# Nanobody mutations against a phage helix-turn-helix protein

An aspartate on a helix, beside a nonpolar patch rich in alanine, marks this site on a helix-turn-helix DNA binding domain protein from an unclassified Caudoviricetes phage.

Target sequence: MNPRSDEEIAIVVKREEPAPGLSQAERLAVFGALNDKGRSARQIARVLCVDPRTITRWRRAARLTEES

Starting nanobody: QLQLQESGPGLVKPSETLSLTCTVSGGSSISYFYRYGWIRQPPGKGLEWIGHIDLFGYTKYNPSLENRVTISVDTSKNQFSLKLSSVTAADTAVYYCARGPIAGPGGSVGGIDYRGQGTLVTVSS

All structures and binding outcomes here come from computation, with no experimental measurement. Numbering is sequential along each chain and follows no antibody scheme.

Each mutant is compared with the reference, the best design so far, which is initially the starting nanobody. Mutated residues always belong to the binder, and the residues they touch belong to the target.

## Mutant 1: Arg32, Tyr55 and Asn101

This mutant has arginine in place of Tyr32 (CDR1), tyrosine in place of Leu55 (CDR2) and asparagine in place of Pro101 (CDR3). Tyr32 rests against target Asp6 and Ile9, while the other two make no consistent contact. The predicted change in binding is a decrease. The mutant cannot be placed reliably on the target, so contacts offer no explanation.

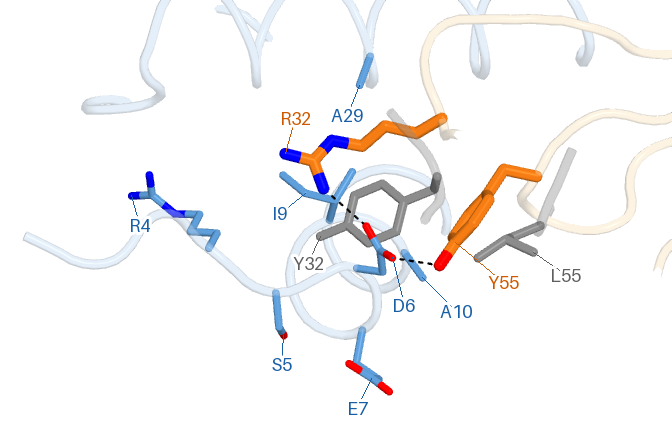
Arg32 and Tyr55 near target Asp6 and Ile9, with old side chains gray, new ones orange and target residues blue. Dashes in these pictures mark polar contacts in a single prediction; the text goes by what most predictions agree on, which may be fewer bonds.

## Mutant 2: Arg32 and Tyr55

Arginine again replaces Tyr32 beside target Asp6 and Ile9, and tyrosine replaces Leu55, but Pro101 stays. With this pair applied, predicted binding is reduced. The pose is uncertain, but the loss evidently does not require Asn101.

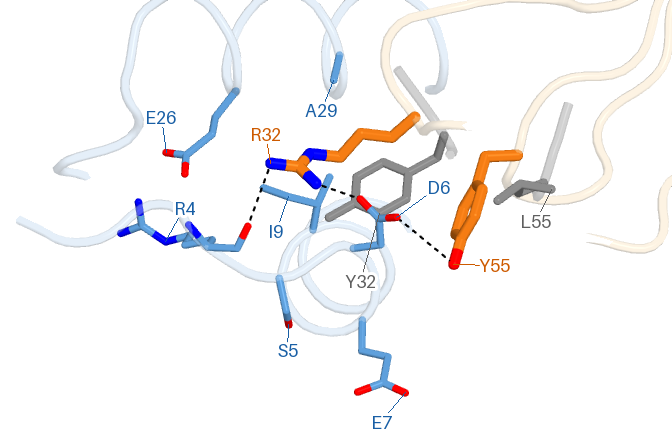
Arg32 and Tyr55 with target Arg4, Asp6 and Ile9.

## Mutant 3: Lys30 and Tyr33

CDR1 takes lysine in place of Ile30, which grazes target Asp6, and tyrosine in place of Phe33, which contacts Met1, Ile9, Ala25 and Ala29. Given these mutations, expected binding is essentially unaltered, and the reference stands. No dependable pose shows how they are accommodated.

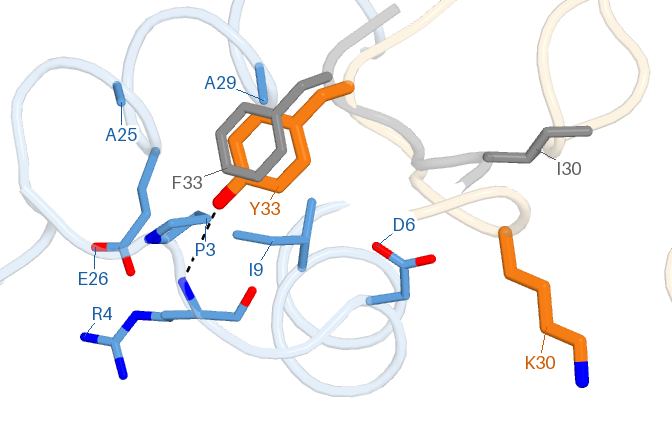
Lys30 and Tyr33 with target Asp6, Ile9, Ala25 and Ala29.

## Mutant 4: His32, Trp33 and Glu58

Histidine replaces Tyr32 and tryptophan replaces Phe33, both neighbours of target Ile9. Glutamate replaces Tyr58, which lies against Asp36 and Lys37. After these mutations, computed affinity is lower. Glutamate might be repelled by Asp36, but the geometry is unresolved and no mutation is isolated.

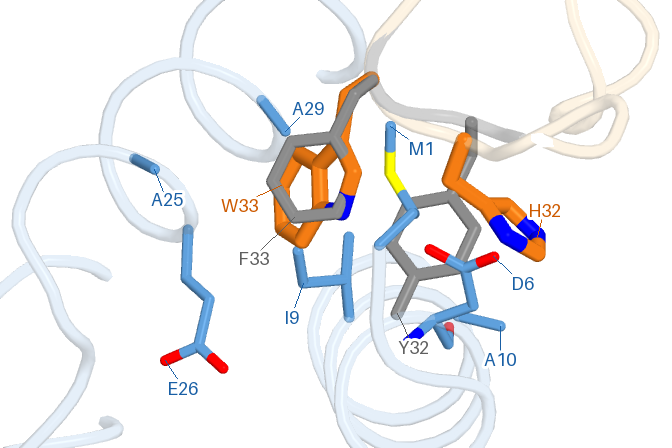
His32 and Trp33 overlaid on the reference pose, with target Asp6, Ile9 and Ala29.

## Mutant 5: Asn31 and Leu32

Here asparagine stands in place of Ser31, which brushes target Met1 and Asp6, and leucine in place of Tyr32, which contacts Asp6 and Ile9. The modelled effect is a decrease in binding. Losing the aromatic ring may cost packing, though no reliable pose confirms this.

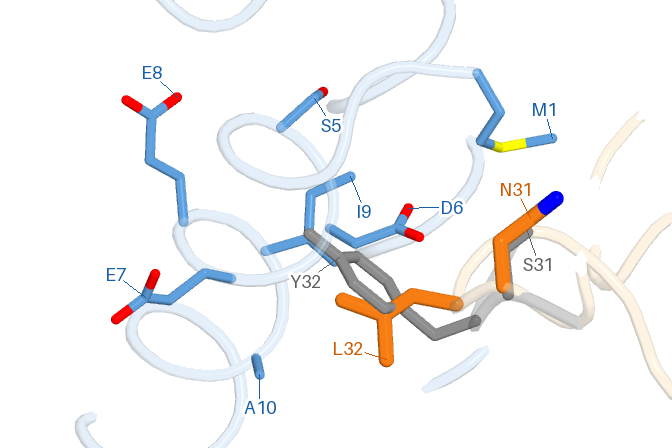
Asn31 and Leu32 overlaid on the reference pose, with target Met1, Asp6 and Ile9.

## Mutant 6: Arg32, Ala104 and Arg106

Arginine replaces Tyr32 beside target Asp6 and Ile9. In CDR3, alanine replaces Gly104, which skims Ala62, and arginine replaces Gly106, which has no regular partner. With these applied, predicted binding is roughly maintained, and none is carried forward.

Arg32 forms a salt bridge with target Asp6 and a hydrogen bond to the Arg4 backbone, while Arg106 pairs with Asp36. Binder Arg35, Leu55 and Ser108 gain packing against Asp6's fellow acid Asp36, Asp6 itself and Glu66 respectively, but Phe33 loses Ile9. The new salt bridges may only repay the cost of stripping water from their charges.

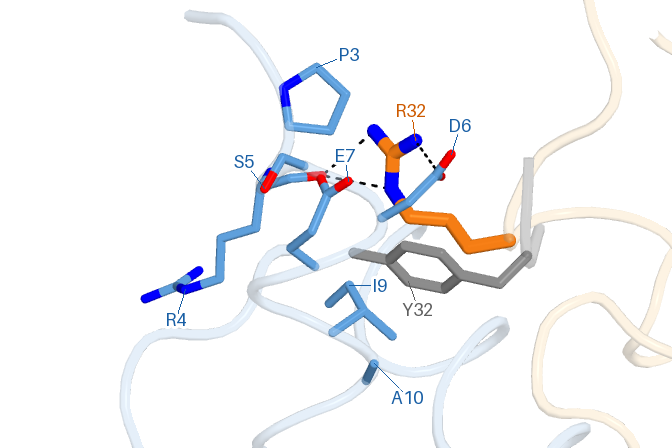
Arg32 with target Arg4, Ser5, Asp6 and Ile9.

## Mutant 7: Asn58, Glu60 and Leu102

Asparagine replaces Tyr58 beside target Asp36 and Lys37, and glutamate replaces Lys60, which lacks a stable contact. Leucine replaces Ile102, which covers Ala29, Gly32 and Ala33. Given this combination, expected binding is diminished. The pose is uncertain, leaving added negative charge and altered side-chain shape as possible causes.

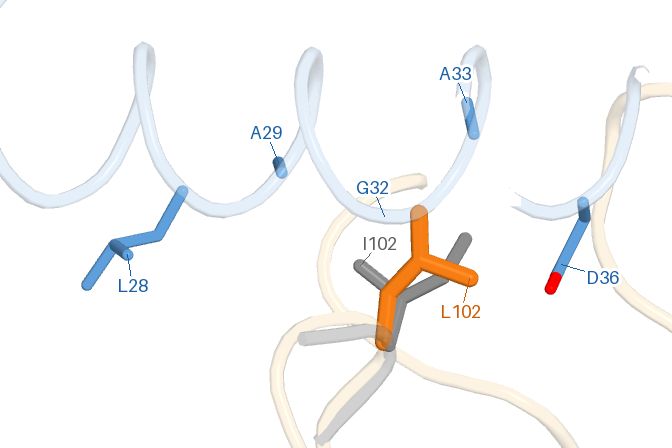
Leu102 overlaid on the reference pose, with target Ala29, Gly32 and Ala33.

## Mutant 8: Val32, Ile56 and His104

This mutant has valine in place of Tyr32 near target Asp6, isoleucine in place of Phe56, and histidine in place of Gly104 near Ala62. Phe56 sits on Ala10, Val13 and Ala33. After these mutations, predicted affinity is lower. No trustworthy pose emerges, but smaller branched side chains may cover this surface less well than rings.

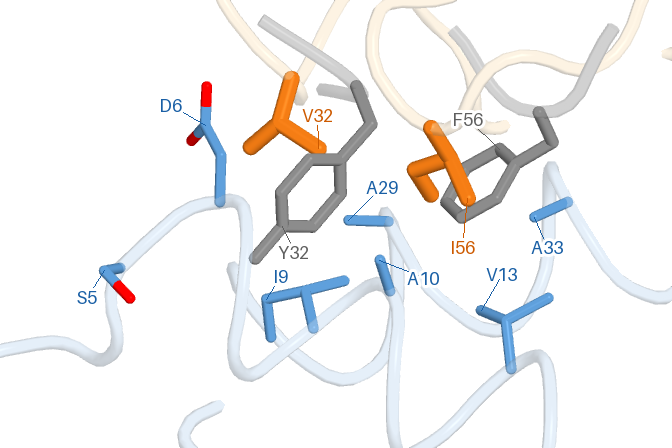
Val32 and Ile56 with target Ile9, Ala10, Val13 and Ala33.

## Mutant 9: Gly35, Lys58 and Met103

Glycine replaces Arg35, the salt-bridge partner of target Asp36. Lysine replaces Tyr58 beside Asp36 and Lys37, and methionine replaces Ala103, which touches Leu28. The computed change in binding is a decrease. The new contacts are unclear, although glycine cannot keep the salt bridge, which plausibly contributes.

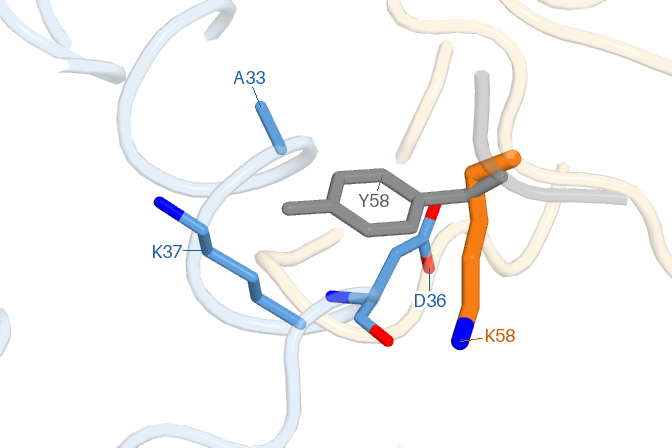
Lys58 overlaid on the reference pose, with target Ala33, Asp36 and Lys37.

## Mutant 10: Arg32 and Tyr56

Arginine in place of Tyr32, beside target Asp6 and Ile9, accompanies tyrosine in place of Phe56, over Ala10, Val13 and Ala33. With both applied, modelled binding is reduced. A hydroxyl may suit that nonpolar patch poorly, but the pose is too uncertain to tell.

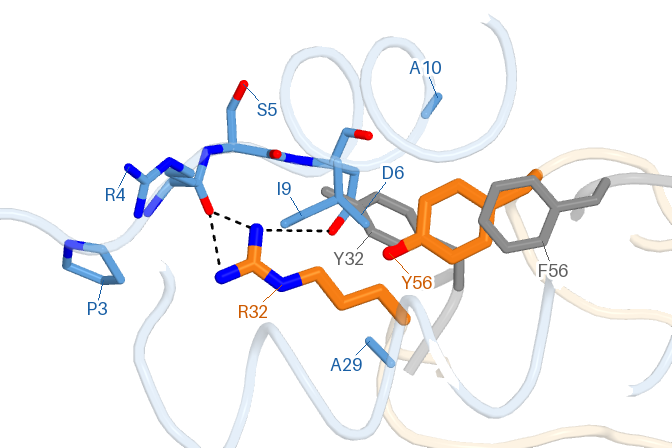
Arg32 and Tyr56 with target Asp6, Ile9 and Ala10.

## Mutant 11: Ile56, Lys102 and Met104

Isoleucine replaces Phe56 and lysine replaces Ile102, both of which touch target Ala33. Methionine replaces Gly104 near Ala62. Given these mutations, binding is expected to diminish. The mutant has no settled placement, though lysine would presumably find little to stabilize its charge on alanine and glycine.

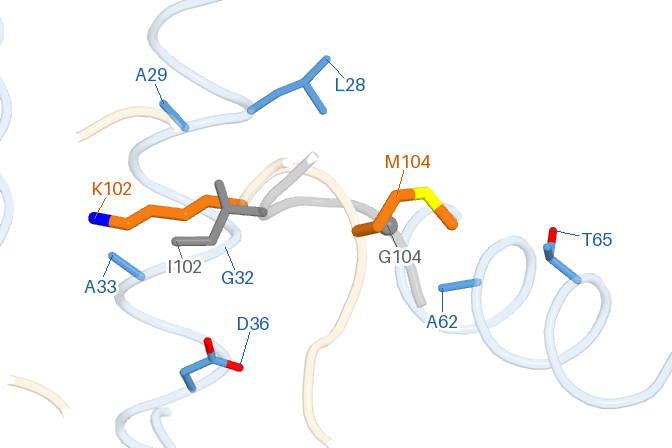
Lys102 and Met104 with target Ala29, Gly32, Ala33 and Ala62.

## Mutant 12: Phe32, Thr35 and Tyr56

Phenylalanine replaces Tyr32 beside target Asp6, threonine replaces Arg35 opposite Asp36, and tyrosine replaces Phe56 over Val13. After these mutations, computed affinity is lower. Threonine cannot supply the salt bridge, and Tyr56 again accompanies a loss, but without a reliable pose both remain only suspects.

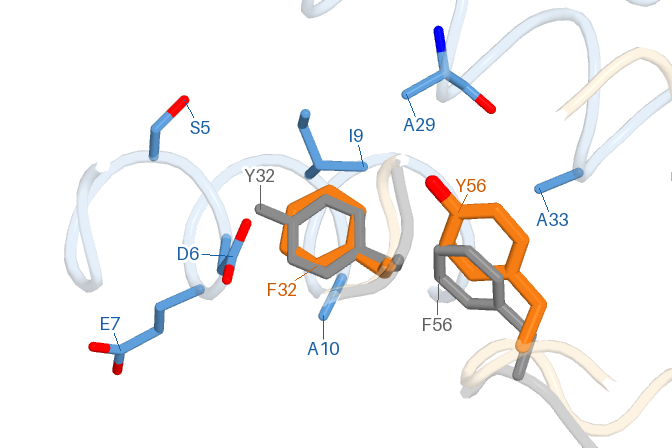
Phe32 and Tyr56 overlaid on the reference pose, with target Asp6, Ala10 and Ala33.

## Mutant 13: Ser33 and Ser102

Serine stands in place of both Phe33 and Ile102, whose contacts include target Ile9, Ala25, Ala29 and Ala33. The predicted effect on binding is a decrease. The arrangement is unresolved, but two small polar side chains probably leave nonpolar surface uncovered.

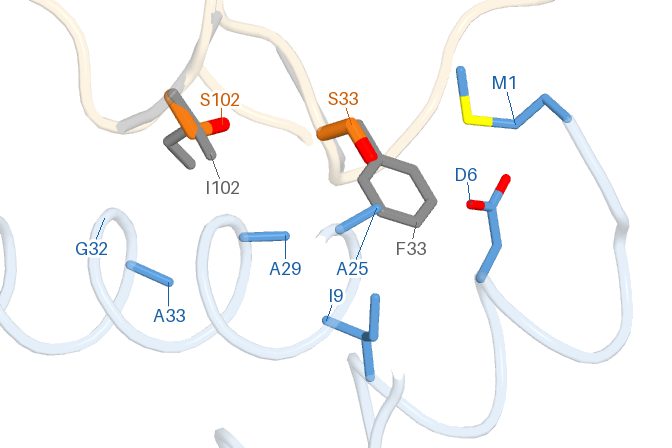
Ser33 and Ser102 overlaid on the reference pose, with target Ala25, Ala29 and Ala33.

## Mutant 14: Asn31 and Asn54

Asparagine replaces both Ser31, which lightly touches target Met1 and Asp6, and Asp54, whose negative charge in CDR2 lies close to that of Asp36. With these applied, predicted binding is greatly enhanced, and this mutant becomes the reference.

Asn54 forms a hydrogen bond with target Asp36, whereas Asn31 has no lasting contact. Binder Tyr32 gains a hydrogen bond to the Arg4 backbone and packing against Arg4 and Ala29, while Phe33 loses Ile9. The likeliest explanation is that a neutral amide of similar size turns repulsion at position 54 into attraction, although neither mutation is tested alone.

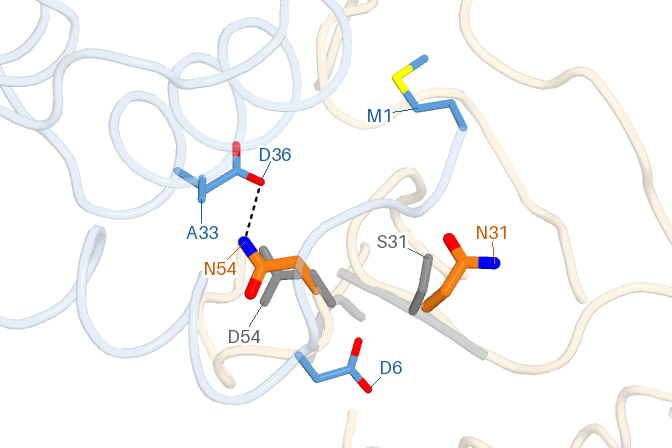
Asn31 and Asn54 with target Met1, Asp6, Ala33 and Asp36.

## Mutant 15: Arg32 and Tyr55

With Asn31 and Asn54 retained, this mutant has arginine in place of Tyr32 and tyrosine in place of Leu55. In the reference, Tyr32 contacts target Arg4, Asp6, Ile9 and Ala29, and Leu55 touches Asp6. After these mutations, predicted affinity is far lower, so the reference stands.

Arg32 keeps Ile9 and the hydrogen bond to Arg4, and adds a salt bridge and a backbone hydrogen bond to Asp6, which Tyr55 also touches. Packing against Arg4 and Ala29 disappears at position 32, and binder Phe33 loses a contact with Pro3. These losses may contribute, but hardly explain so large a drop.

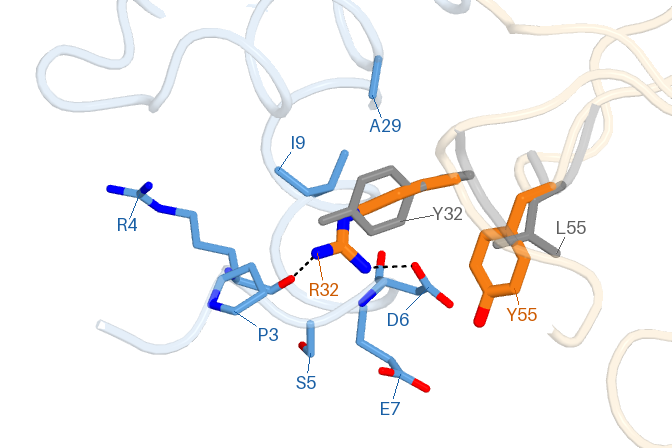
Arg32 and Tyr55 with target Pro3, Arg4, Asp6 and Ala29.

## Mutant 16: Arg32, Tyr55 and Asn101

On the same reference, arginine replaces Tyr32 and tyrosine replaces Leu55, both neighbours of target Asp6. Asparagine replaces Pro101, which has no persistent contact. The computed change in binding is an increase, and this mutant becomes the reference.

Arg32 and Tyr55 make much the same contacts as in mutant 15, with Arg32 also reaching Ser5. Binder Tyr58 gains a hydrogen bond to Lys37, and Phe33 again loses Pro3. Only Asn101 separates the two mutants, so it accounts for the reversal despite making no consistent contact itself. Removing proline may let CDR3 settle more favorably. The benefit depends on context, since the same three mutations lower predicted binding without Asn31 and Asn54.

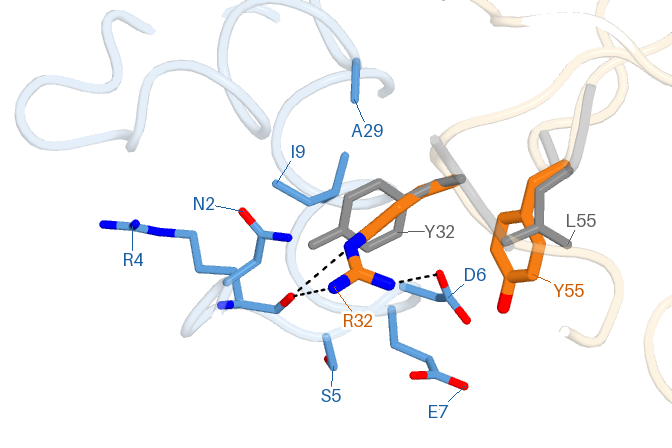
Arg32 and Tyr55 with target Arg4, Ser5, Asp6 and Ile9.

## The final design and what the predictions favor

Mutant 16 is the best design overall, carrying Asn31, Arg32, Asn54, Tyr55 and Asn101. Its interface is modelled with confidence, and its predicted binding is far better than that of the starting nanobody.

Final sequence: QLQLQESGPGLVKPSETLSLTCTVSGGSSINRFYRYGWIRQPPGKGLEWIGHINYFGYTKYNPSLENRVTISVDTSKNQFSLKLSSVTAADTAVYYCARGNIAGPGGSVGGIDYRGQGTLVTVSS

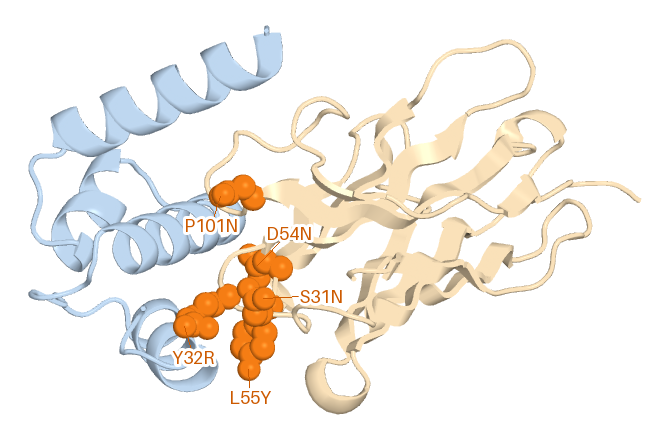
The final complex, with the target pale blue, the binder pale orange and the mutated side chains as orange spheres.

Around target Asp36, the predictions favor positive charge and hydrogen-bond donors. Binder Arg35 supplies a salt bridge and Asn54 a hydrogen bond, while Tyr58 and Lys60 bond to neighbouring Lys37 and the Asn35 backbone respectively.

On the nonpolar patch, they favor hydrophobic cover: binder Phe33 on Ala25 and Ala29, Phe56 on Ile9, Ala10, Val13 and Ala33, and Ile102 on Ala29, Gly32 and Ala33. Binder Ala103 extends this to Leu28 and Phe31, Pro105 rests on Ala62, and Ser108 bonds to Glu66. Near target Asp6, position 32 suits tyrosine, with arginine coming out ahead only alongside the other four final mutations.

The predictions argue against acidic side chains near Asp36 and against assuming that extra salt bridges help. More tentatively, because the mutations come in groups, they disfavor removing Arg35, replacing Phe56 or Tyr58, and putting polar residues in place of Ile102.